# Substitutions in a minibinder against a Vibrio fructose PTS component

The target was the fructose-specific IIA/IIB/IIC component of a Vibrio PTS system, possibly just one domain of it.

Target sequence: MDITDFIDLDTICLDLKATSKQAVFEELVDMLDSTGKLANRTLFLDALWQREYIGNTGFEDGIAIPHAKSNTVIKPCVVIGISQHGIDYGSETGECSDVFIMLASPDNNDEHHIEVLAQVSTN

Starting minibinder: MSYEEKREYYRRAAEEAVDRLLDAESEEEGLEALMRMLINLIRAKKHGNAYEFLEFFMEEMEERR

The two are predicted to dock like this:
């Protein structure tokens, strides 16, 4: 498989305008929605927050991986955002987050694969 | 581990993940390999400037258009 199977230049932003965690989520989801890969922006954003409330998705080295499974996602995809200033993400590391890799996946039989992907990828 | 050893570890892990992405036979395998590649490359560059990594990555994607 190739990188372009999952990621598009239109879903990469090197200078996010967001100054809060909520604004980051909305900016990332808006980028994904603009590519036609979401059947319903609002439902996906809700799924993203529901997952985040289970446990903060901030990791070491200023990396955050907000992620969700939703039947509104047409195909697996990745959105990348960079904050020039860093965002208070509330991560357990205590660091601000400045690199955001959002993972969106269609709902499927393996309900925890996306979570394993995020955790394994940070190890 | 020293910073240099961590950087080399992450670089090699990213290279291995590229090979897995090319060999992937399912979307799940491909996505896992991509995520490992991205995170390891970012960590390898974090001791410098993560922004430089993504600029390089963006240039590579432009050349593939």
């Amino acid at each position: 498989m190739d990188i372009t199977d999952f990621i598009d230049l239109d879903t990469i932003c090197l200078d996010l305008k967001a100054t809060s965690k909520q604004a980051v989520f909305e900016e990332l989801v808006d980028m994904l929605d603009s590519t036609g890969k979401l059947a319903n922006r609002t439902l996906f954003l809700d799924a993203l927050w529901q997952r985040e409330y289970i446990g903060n998705t901030g990791f070491e080295d200023g990396i955050a991986i907000p992620h969700a499974k939703s039947n509104t996602v047409i195909k697996p995809c990745v959105v990348i955002g960079i904050s020039q200033h860093g965002i208070d993400y509330g991560s357990e590391t205590g660091e601000c987050s400045d690199v955001f890799i959002m993972l969106a996946s269609p709902d499927n039989n393996d309900e925890h694969h996306i979570e394993v992907l995020a955790q394994v990828s940070t190890n | 581990m020293s910073y240099e050893e961590k950087r080399e570890y992450y670089r090699r892990a990213a290279e291995e993940a590229v090979d897995r992405l090319l060999d992937a036979e399912s979307e799940e395998e491909g996505l896992e390999a991509l995520m490992r590649m991205l995170i390891n490359l970012i960590r390898a560059k974090k001791h410098g400037n993560a922004y430089e990594f993504l600029e390089f990555f963006m240039e590579e994607m432009e050349e593939r258009r």

All structures and binding effects described here, however plausible, were predicted rather than measured.

## Arg36Glu, Ile39Met and Tyr51Lys

It seemed that Arg36Glu, Ile39Met and Tyr51Lys left predicted affinity about where it was. In the binder's second helix, Glu36 gave up arginine's contact with target Val120, while Met39 traded target Ser121 and Thr122 for Phe59 and Ile63. In the third helix, Lys51 only grazed the target's Leu14 and Gln84, where tyrosine had rested. Gains and losses may have cancelled. The starting design remained the template, the best so far and the basis for the next candidate.

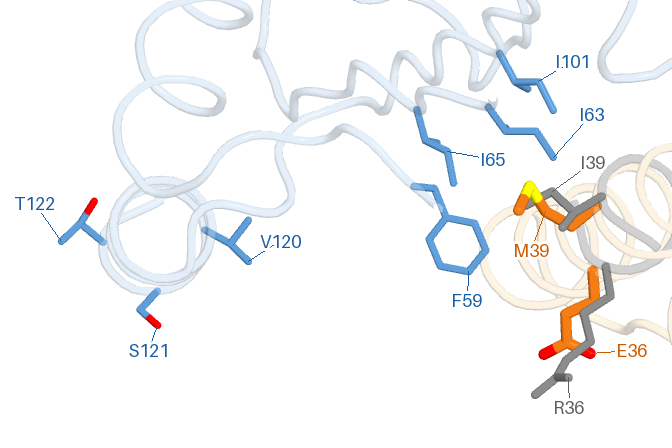
Ile39Met and Arg36Glu near target Phe59, Ile63, Ile65 and Val120, with old side chains gray, new ones orange and target residues blue. Only one of the repeated predictions is pictured each time, with dashes for its possible hydrogen bonds; only those that persist from model to model count as bonds in the text.

## Met35Leu and Ile42Ala

For Met35Leu with Ile42Ala, both in the second helix, the predicted call was enhanced binding. Leu35 made only glancing contacts where methionine had lain against target Ile65, Val78 and Ile101, and Ala42 kept target Ile63 and Val99 but lost Ile101. Any benefit was perhaps indirect: binder Leu31 reached target His113, Leu34 reached target Val78, and Arg36 hydrogen-bonded to the backbone of target Gln119. This candidate became the template.

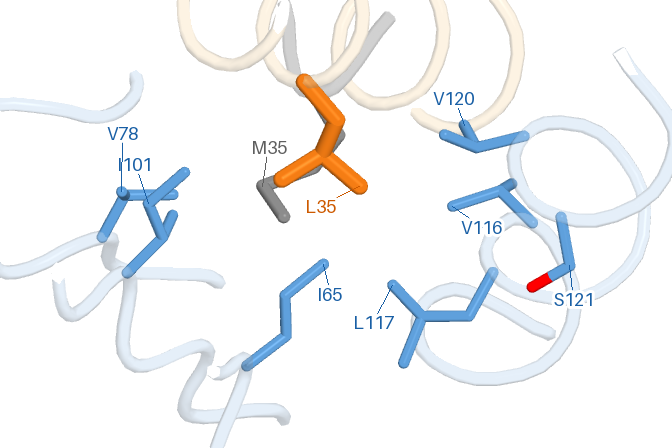
Met35Leu among target Ile65, Val78, Ile101, Val116, Leu117 and Val120.

## Ala24Ser, Glu32Arg, His47Phe and Tyr51Val

The modelled consequence of Ala24Ser, Glu32Arg, His47Phe and Tyr51Val for complex formation was a large loss. No reliable placement of the binder emerged. In the template, Ala24 had touched target Met1 and Glu32 target Gln119, while His47 and Tyr51 had no steady partners. Those modest contacts did not explain the result, and the substitutions were dropped.

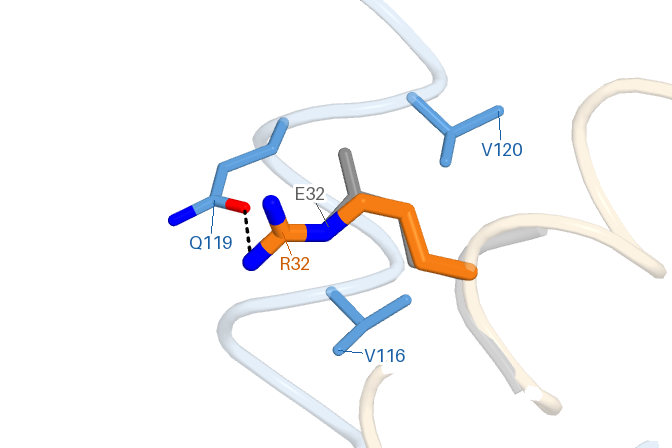
Glu32Arg beside target Val116, Gln119 and Val120.

## Glu27Asn and Phe53Trp

Glu27Asn and Phe53Trp probably left the binder holding the target less tightly, by prediction. Glu27, early in the second helix, had met target Pro76 and hydrogen-bonded to target His113; asparagine lay against target Phe6 instead. Binder Leu21 also lost its backbone hydrogen bond with target Met1. Neither ring at binder position 53 engaged the target steadily, though an effect on folding was possible. The template stayed.

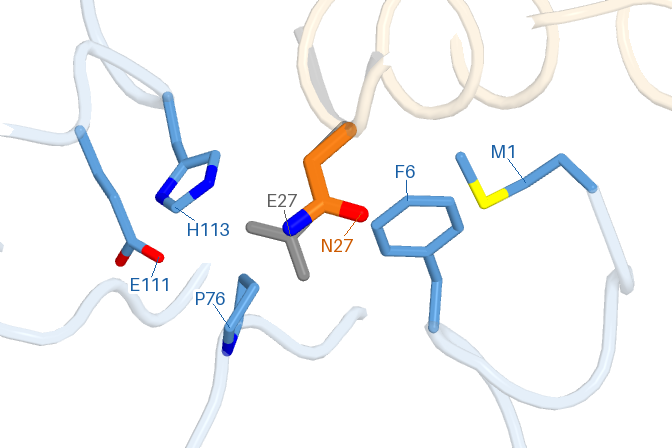
Glu27Asn near target Met1, Phe6, Pro76 and His113.

## Leu21Trp, Arg36Thr, Phe53Tyr and Met58Phe

Leu21Trp, Arg36Thr, Phe53Tyr and Met58Phe appeared to leave computed affinity far lower, with no trustworthy model of the complex. Binder Leu21 had nestled against target Met1 and Ile3, and Arg36 had engaged target Gln119 and Val120; Phe53 and Met58 had offered little contact. Tryptophan may have crowded the target's N-terminus, but no substitution was isolated, and none was kept.

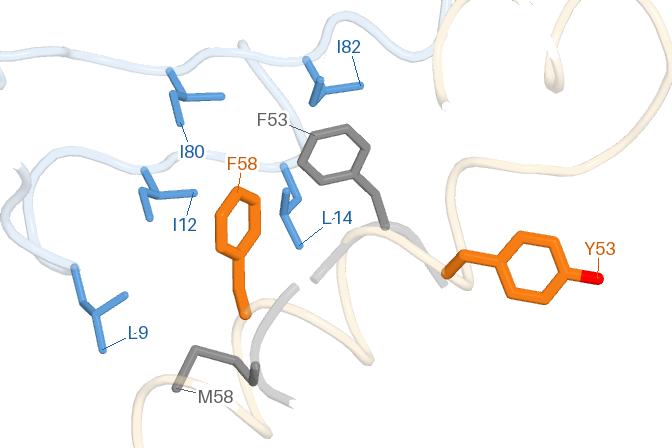
Met58Phe and Phe53Tyr with target Leu9, Ile12, Leu14, Ile80 and Ile82.

## Glu27Gln, Glu32Asp, Leu34Ala and Met61Lys

For Glu27Gln, Glu32Asp, Leu34Ala and Met61Lys, the prediction was sharply reduced binding. The binder's position became uncertain. Its Leu34 had sat among target Ile3, Phe6, Ile7 and Val78, and its Met61 against target Ile3. Alanine would underfill that hydrophobic patch and lysine would bring charge to it, plausibly mattering more than the changes at the two glutamates. The template was retained.

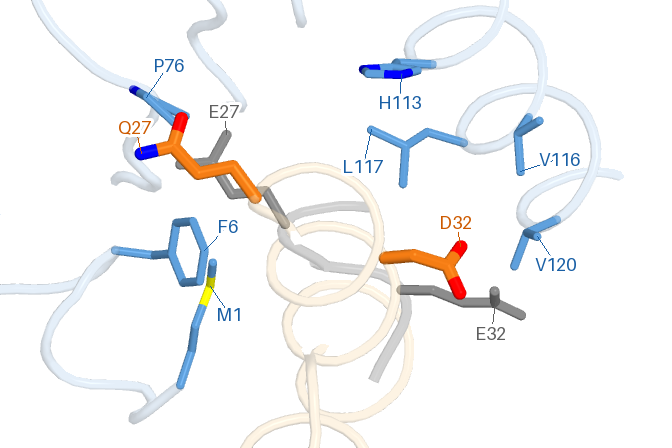
Glu27Gln and Glu32Asp near target Phe6, Pro76, His113 and Val116.

## Ala24Tyr, Leu34Arg, Ala42Phe and Leu54Phe

The predicted effect of Ala24Tyr, Leu34Arg, Ala42Phe and Leu54Phe on complex formation was a severe loss. No convincing bound arrangement was found. Arginine would put a charge in the hydrophobic site that binder Leu34 had filled, and the new rings needed extra room beside target Met1, Ile63 and Leu14, respectively. Either problem could have sufficed, and the candidate was set aside.

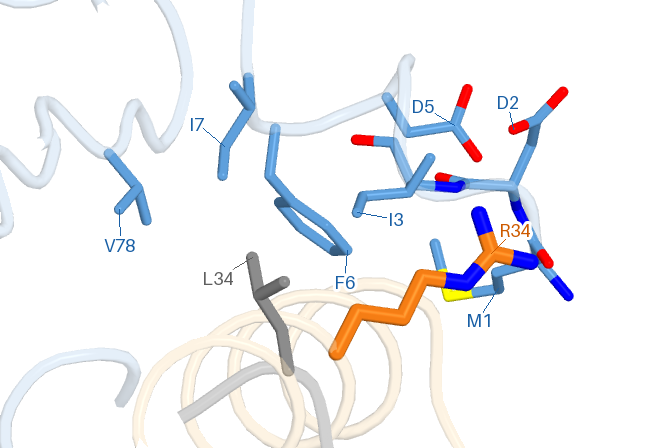
Leu34Arg, laid onto the template's pose, near target Ile3, Phe6, Ile7 and Val78.

## Ala50Arg, Phe57Tyr, Met58Phe and Arg65Ser

Ala50Arg, Phe57Tyr, Met58Phe and Arg65Ser probably loosened binding, according to the model. Yet binder Arg50, replacing an alanine without steady contacts, formed a salt bridge with target Asp98 and hydrogen bonds to the backbone of target Ser83 and Gln84. Phe58 settled against target Leu9 and Ile12, Tyr57 kept target Ile3, and Ser65 lost only a faint touch on target Thr4. The contacts did not account for the decline. The template stood.

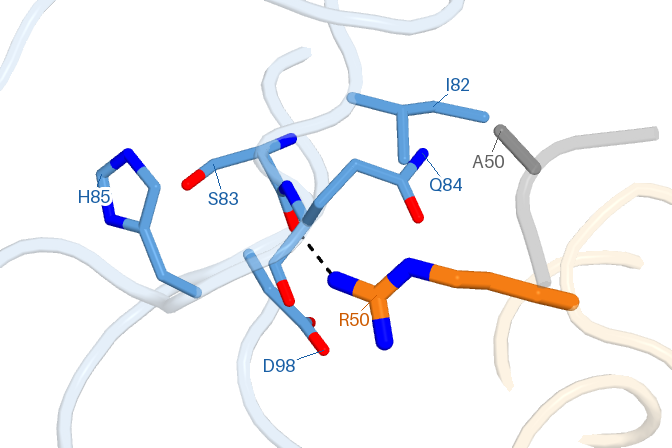
Ala50Arg near target Ser83, Gln84 and Asp98, with the old binder laid onto the new pose.

## Ile39Val and Ala50Tyr

It seemed that Ile39Val and Ala50Tyr lowered predicted affinity. Binder Val39 touched target Ser121 instead of Phe59 and Val120, while Tyr50 found target Ile82. Elsewhere the binder lost Leu31's contact with target His113, Arg36's hydrogen bond to target Gln119 and Arg43's salt bridge with target Glu60. The second helix may have seated less well, and neither substitution went forward.

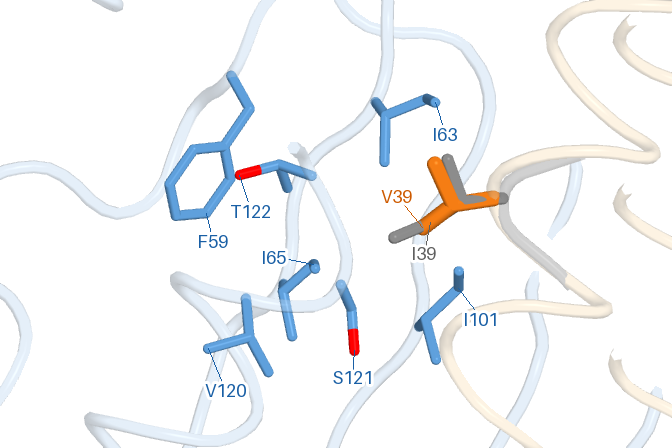
Ile39Val near target Phe59, Ile63, Val120 and Ser121.

## Glu27Lys and Ala50Arg

The computed verdict on Glu27Lys with Ala50Arg was reduced binding. Binder Lys27 lay against target Met1 and Pro76, without glutamate's hydrogen bond to target His113. Arg50 again paired with target Asp98. However, binder Leu31 left target Leu103 and His113, and binder Glu28 approached the like-charged target Asp110, which may have outweighed that salt bridge. The template was unchanged.

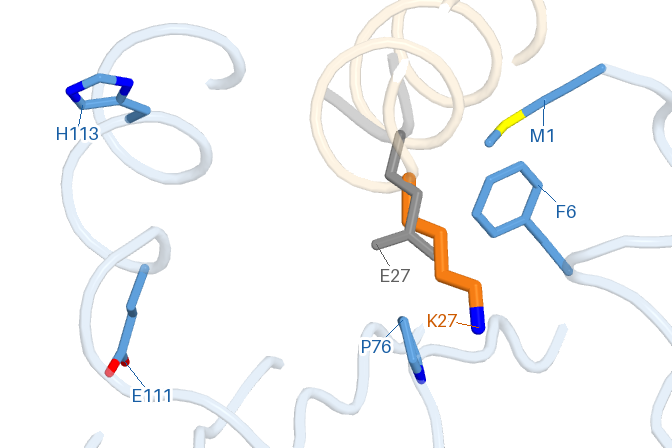
Glu27Lys beside target Met1, Pro76, Glu111 and His113.

## Leu21Gln, Ala24Gly, Ser26Val and Glu27Gln

For complex formation, Leu21Gln, Ala24Gly, Ser26Val and Glu27Gln meant a predicted loss. The binder shifted. Around its first loop, positions 21, 24 and 26 all let go of target Met1, although Gln27 hydrogen-bonded to that residue's backbone. Binder Leu54 gained target Ile80 and Ile82, but Leu31 lost target Leu103 and His113, apparently a poor exchange. The candidate was discarded.

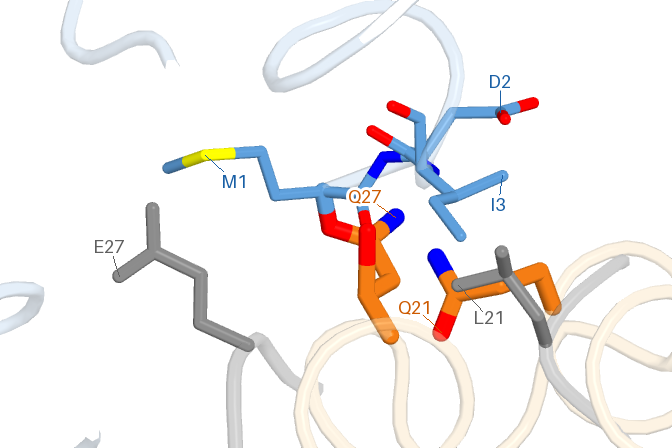
Glu27Gln and Leu21Gln near target Met1, Asp2 and Ile3, with the old binder laid onto the new pose.

## Glu27Ala and Glu32Trp

Glu27Ala and Glu32Trp were expected to leave the binder gripping far less tightly. Binder Ala27 could not hydrogen-bond to target His113 and only brushed its neighbours, while Trp32 added target Val116 to the existing Gln119 contact. Binder Leu31 again lost target Leu103 and His113, and Leu34 lost target Ile7. The bulky indole may have displaced the helix, though removing two negative charges could also have mattered. The template stayed.

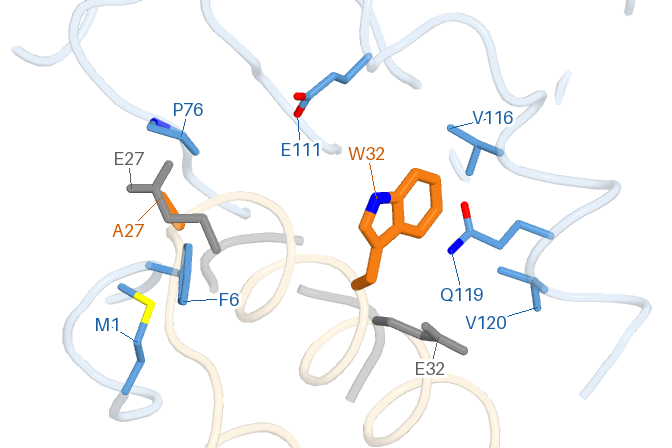
Glu27Ala and Glu32Trp near target Phe6, Pro76, Val116 and Gln119.

## Ser26Asn, Leu31Gln, Ala50Val and Leu54Ile

Ser26Asn, Leu31Gln, Ala50Val and Leu54Ile appeared to leave modelled affinity much lower. No dependable docking resulted. Binder Leu31 had lain among target Phe6, Pro76, Leu103 and His113, a largely nonpolar setting that might not suit an amide. Leu54 had rested on target Leu14, and the β-branched replacements at 50 and 54 may have strained the third helix. None was carried forward.

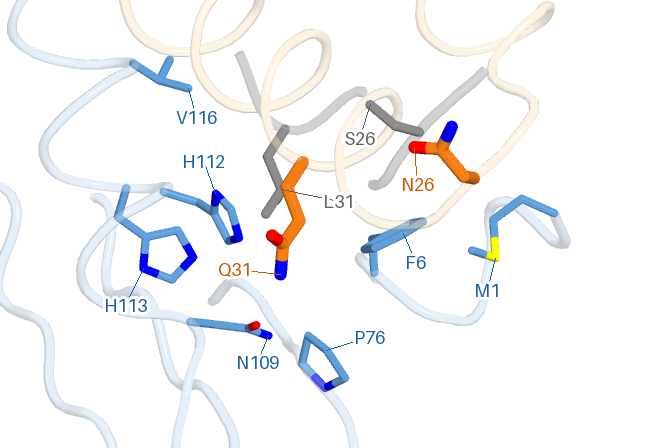
Leu31Gln and Ser26Asn near target Met1, Phe6, Pro76 and His113.

## Leu34Met, Ile39Asp and Arg43Ser

For Leu34Met, Ile39Asp and Arg43Ser, the predicted call was greatly enhanced binding. Binder Met34 kept target Phe6, Ile7 and Val78, releasing Ile3. Asp39 and Ser43 had no steady partners, surrendering isoleucine's contacts with target Phe59 and Val120 and arginine's salt bridges with target Glu60 and Asp61.

The binder moved, giving up its backbone hydrogen bonds to target Met1. Its Met37 and Leu41 now reached target Ile80, and Leu31 reached target Leu117. Better seating on the hydrophobic strands was a plausible explanation, though no single substitution could be credited. This candidate became the template.

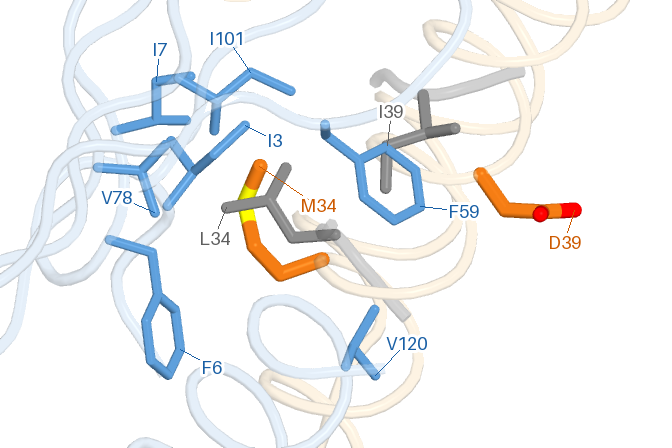
Leu34Met and Ile39Asp with target Phe6, Ile7, Phe59, Val78 and Val120.

## Glu27Asp, Leu31Ala, Leu35Met and Ala42Ile

The computed consequence of Glu27Asp, Leu31Ala, Leu35Met and Ala42Ile was a gain in complex formation. Binder Asp27 touched target Met1 rather than His113. Ala31 kept target His113 and exchanged Leu117 for Phe6, while Met35 held target Val116 and Val120 but not Leu117. Ile42 rested properly against target Ile63, which alanine had only skimmed. Positions 35 and 42 thus regained their starting residues, suggesting that the preferred size depended on the pose. The candidate took over as template.

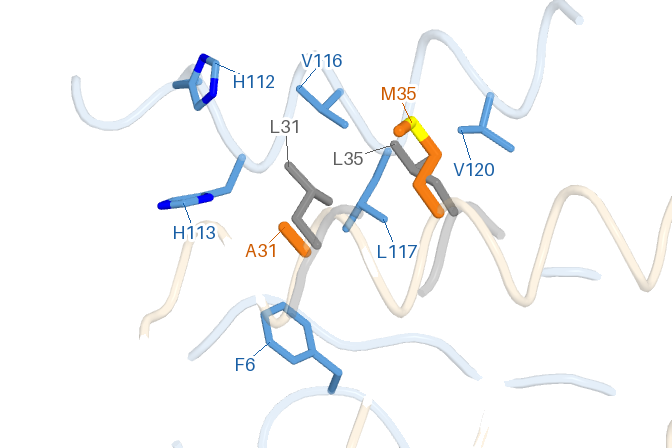
Leu35Met and Leu31Ala near target Phe6, His113, Val116, Leu117 and Val120.

## Ala31Arg, Leu38Phe, Glu55Asp and Phe57Tyr

Ala31Arg, Leu38Phe, Glu55Asp and Phe57Tyr probably weakened binding, as modelled. Binder Arg31 abandoned target Phe6 and His113 for a salt bridge with Glu115. Phe38 spread from target Ile101 onto Val78, Leu103 and Val116, and Asp55 kept target Leu14. Binder Tyr57 and Met61 both lost target Ile7, so added bulk on the second helix may have come at the third's expense. The template was kept.

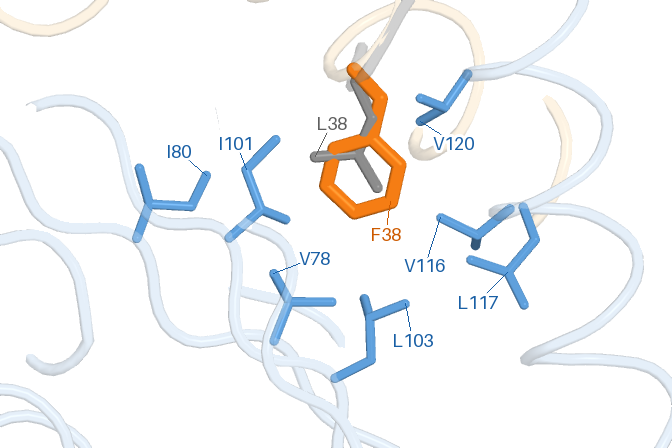
Leu38Phe among target Val78, Ile101, Leu103 and Val116.

## Asp27Glu, Leu41Ile, Lys45Tyr and Phe57Val

It seemed that Asp27Glu, Leu41Ile, Lys45Tyr and Phe57Val lowered predicted affinity. Binder Glu27 still touched target Met1, but Ile41 lost target Ile101, and Val57 left target Ile7 and scarcely reached Ile12. Tyr45 hydrogen-bonded to target Asp98, replacing lysine's salt bridge there and its hydrogen bond to target Asp61's backbone. Thinner packing and the lost charge pair could both have contributed. The template remained.

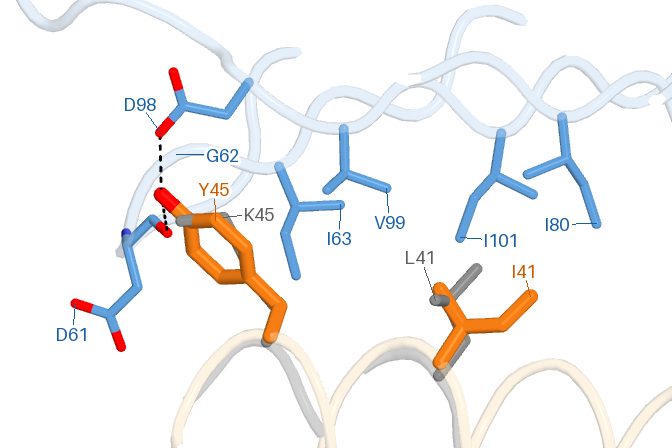
Lys45Tyr and Leu41Ile near target Asp61, Ile63, Ile80, Asp98 and Ile101.

## What this target wants from a binder

The best design overall differed from the start by Glu27Asp, Leu31Ala, Leu34Met, Ile39Asp and Arg43Ser. Its predicted binding was far better, and its interface was modelled confidently.

Final sequence: MSYEEKREYYRRAAEEAVDRLLDAESDEEGAEAMMRMLDNLISAKKHGNAYEFLEFFMEEMEERR

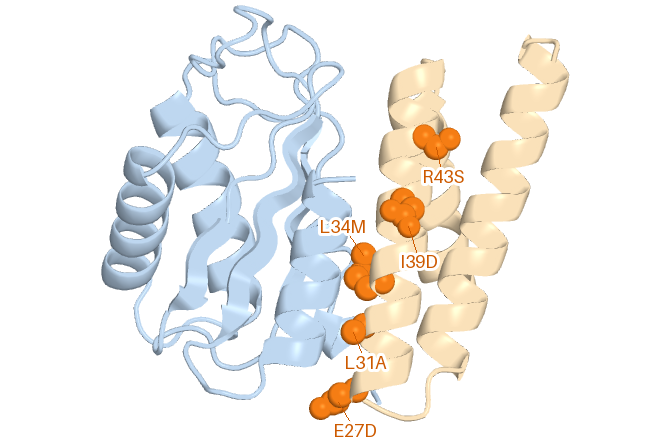
The whole final complex, with the target pale blue, the binder pale orange and side chains differing from the start as orange spheres.

The predictions favored two helices covering a broad hydrophobic surface. On the binder's second helix, that meant flexible or aliphatic side chains: Met34 against target Phe6, Ile7 and Val78; Met35 against target Val116 and Val120; Met37, Leu38 and Leu41 over target Ile80 and Ile101; and Ile42 against target Ile63. On the third, Tyr51, Leu54, Phe57, Met58 and Met61 covered the target's Ile7, Leu9, Ile12, Leu14 and Ile82. Binder Lys45 supplied a positive charge for target Asp98, position 27 was best left acidic, and 39 and 43 could be small and polar.

The predictions disfavored candidates with alanine or arginine at binder position 34, glutamine or arginine at 31, anything larger than alanine at 50, or a replacement for Phe57. Because substitutions always came in groups, these remain inferences. Added salt bridges and bulkier rings did not reliably help; the modelled gains seemed to depend more on how the helices seated as a whole.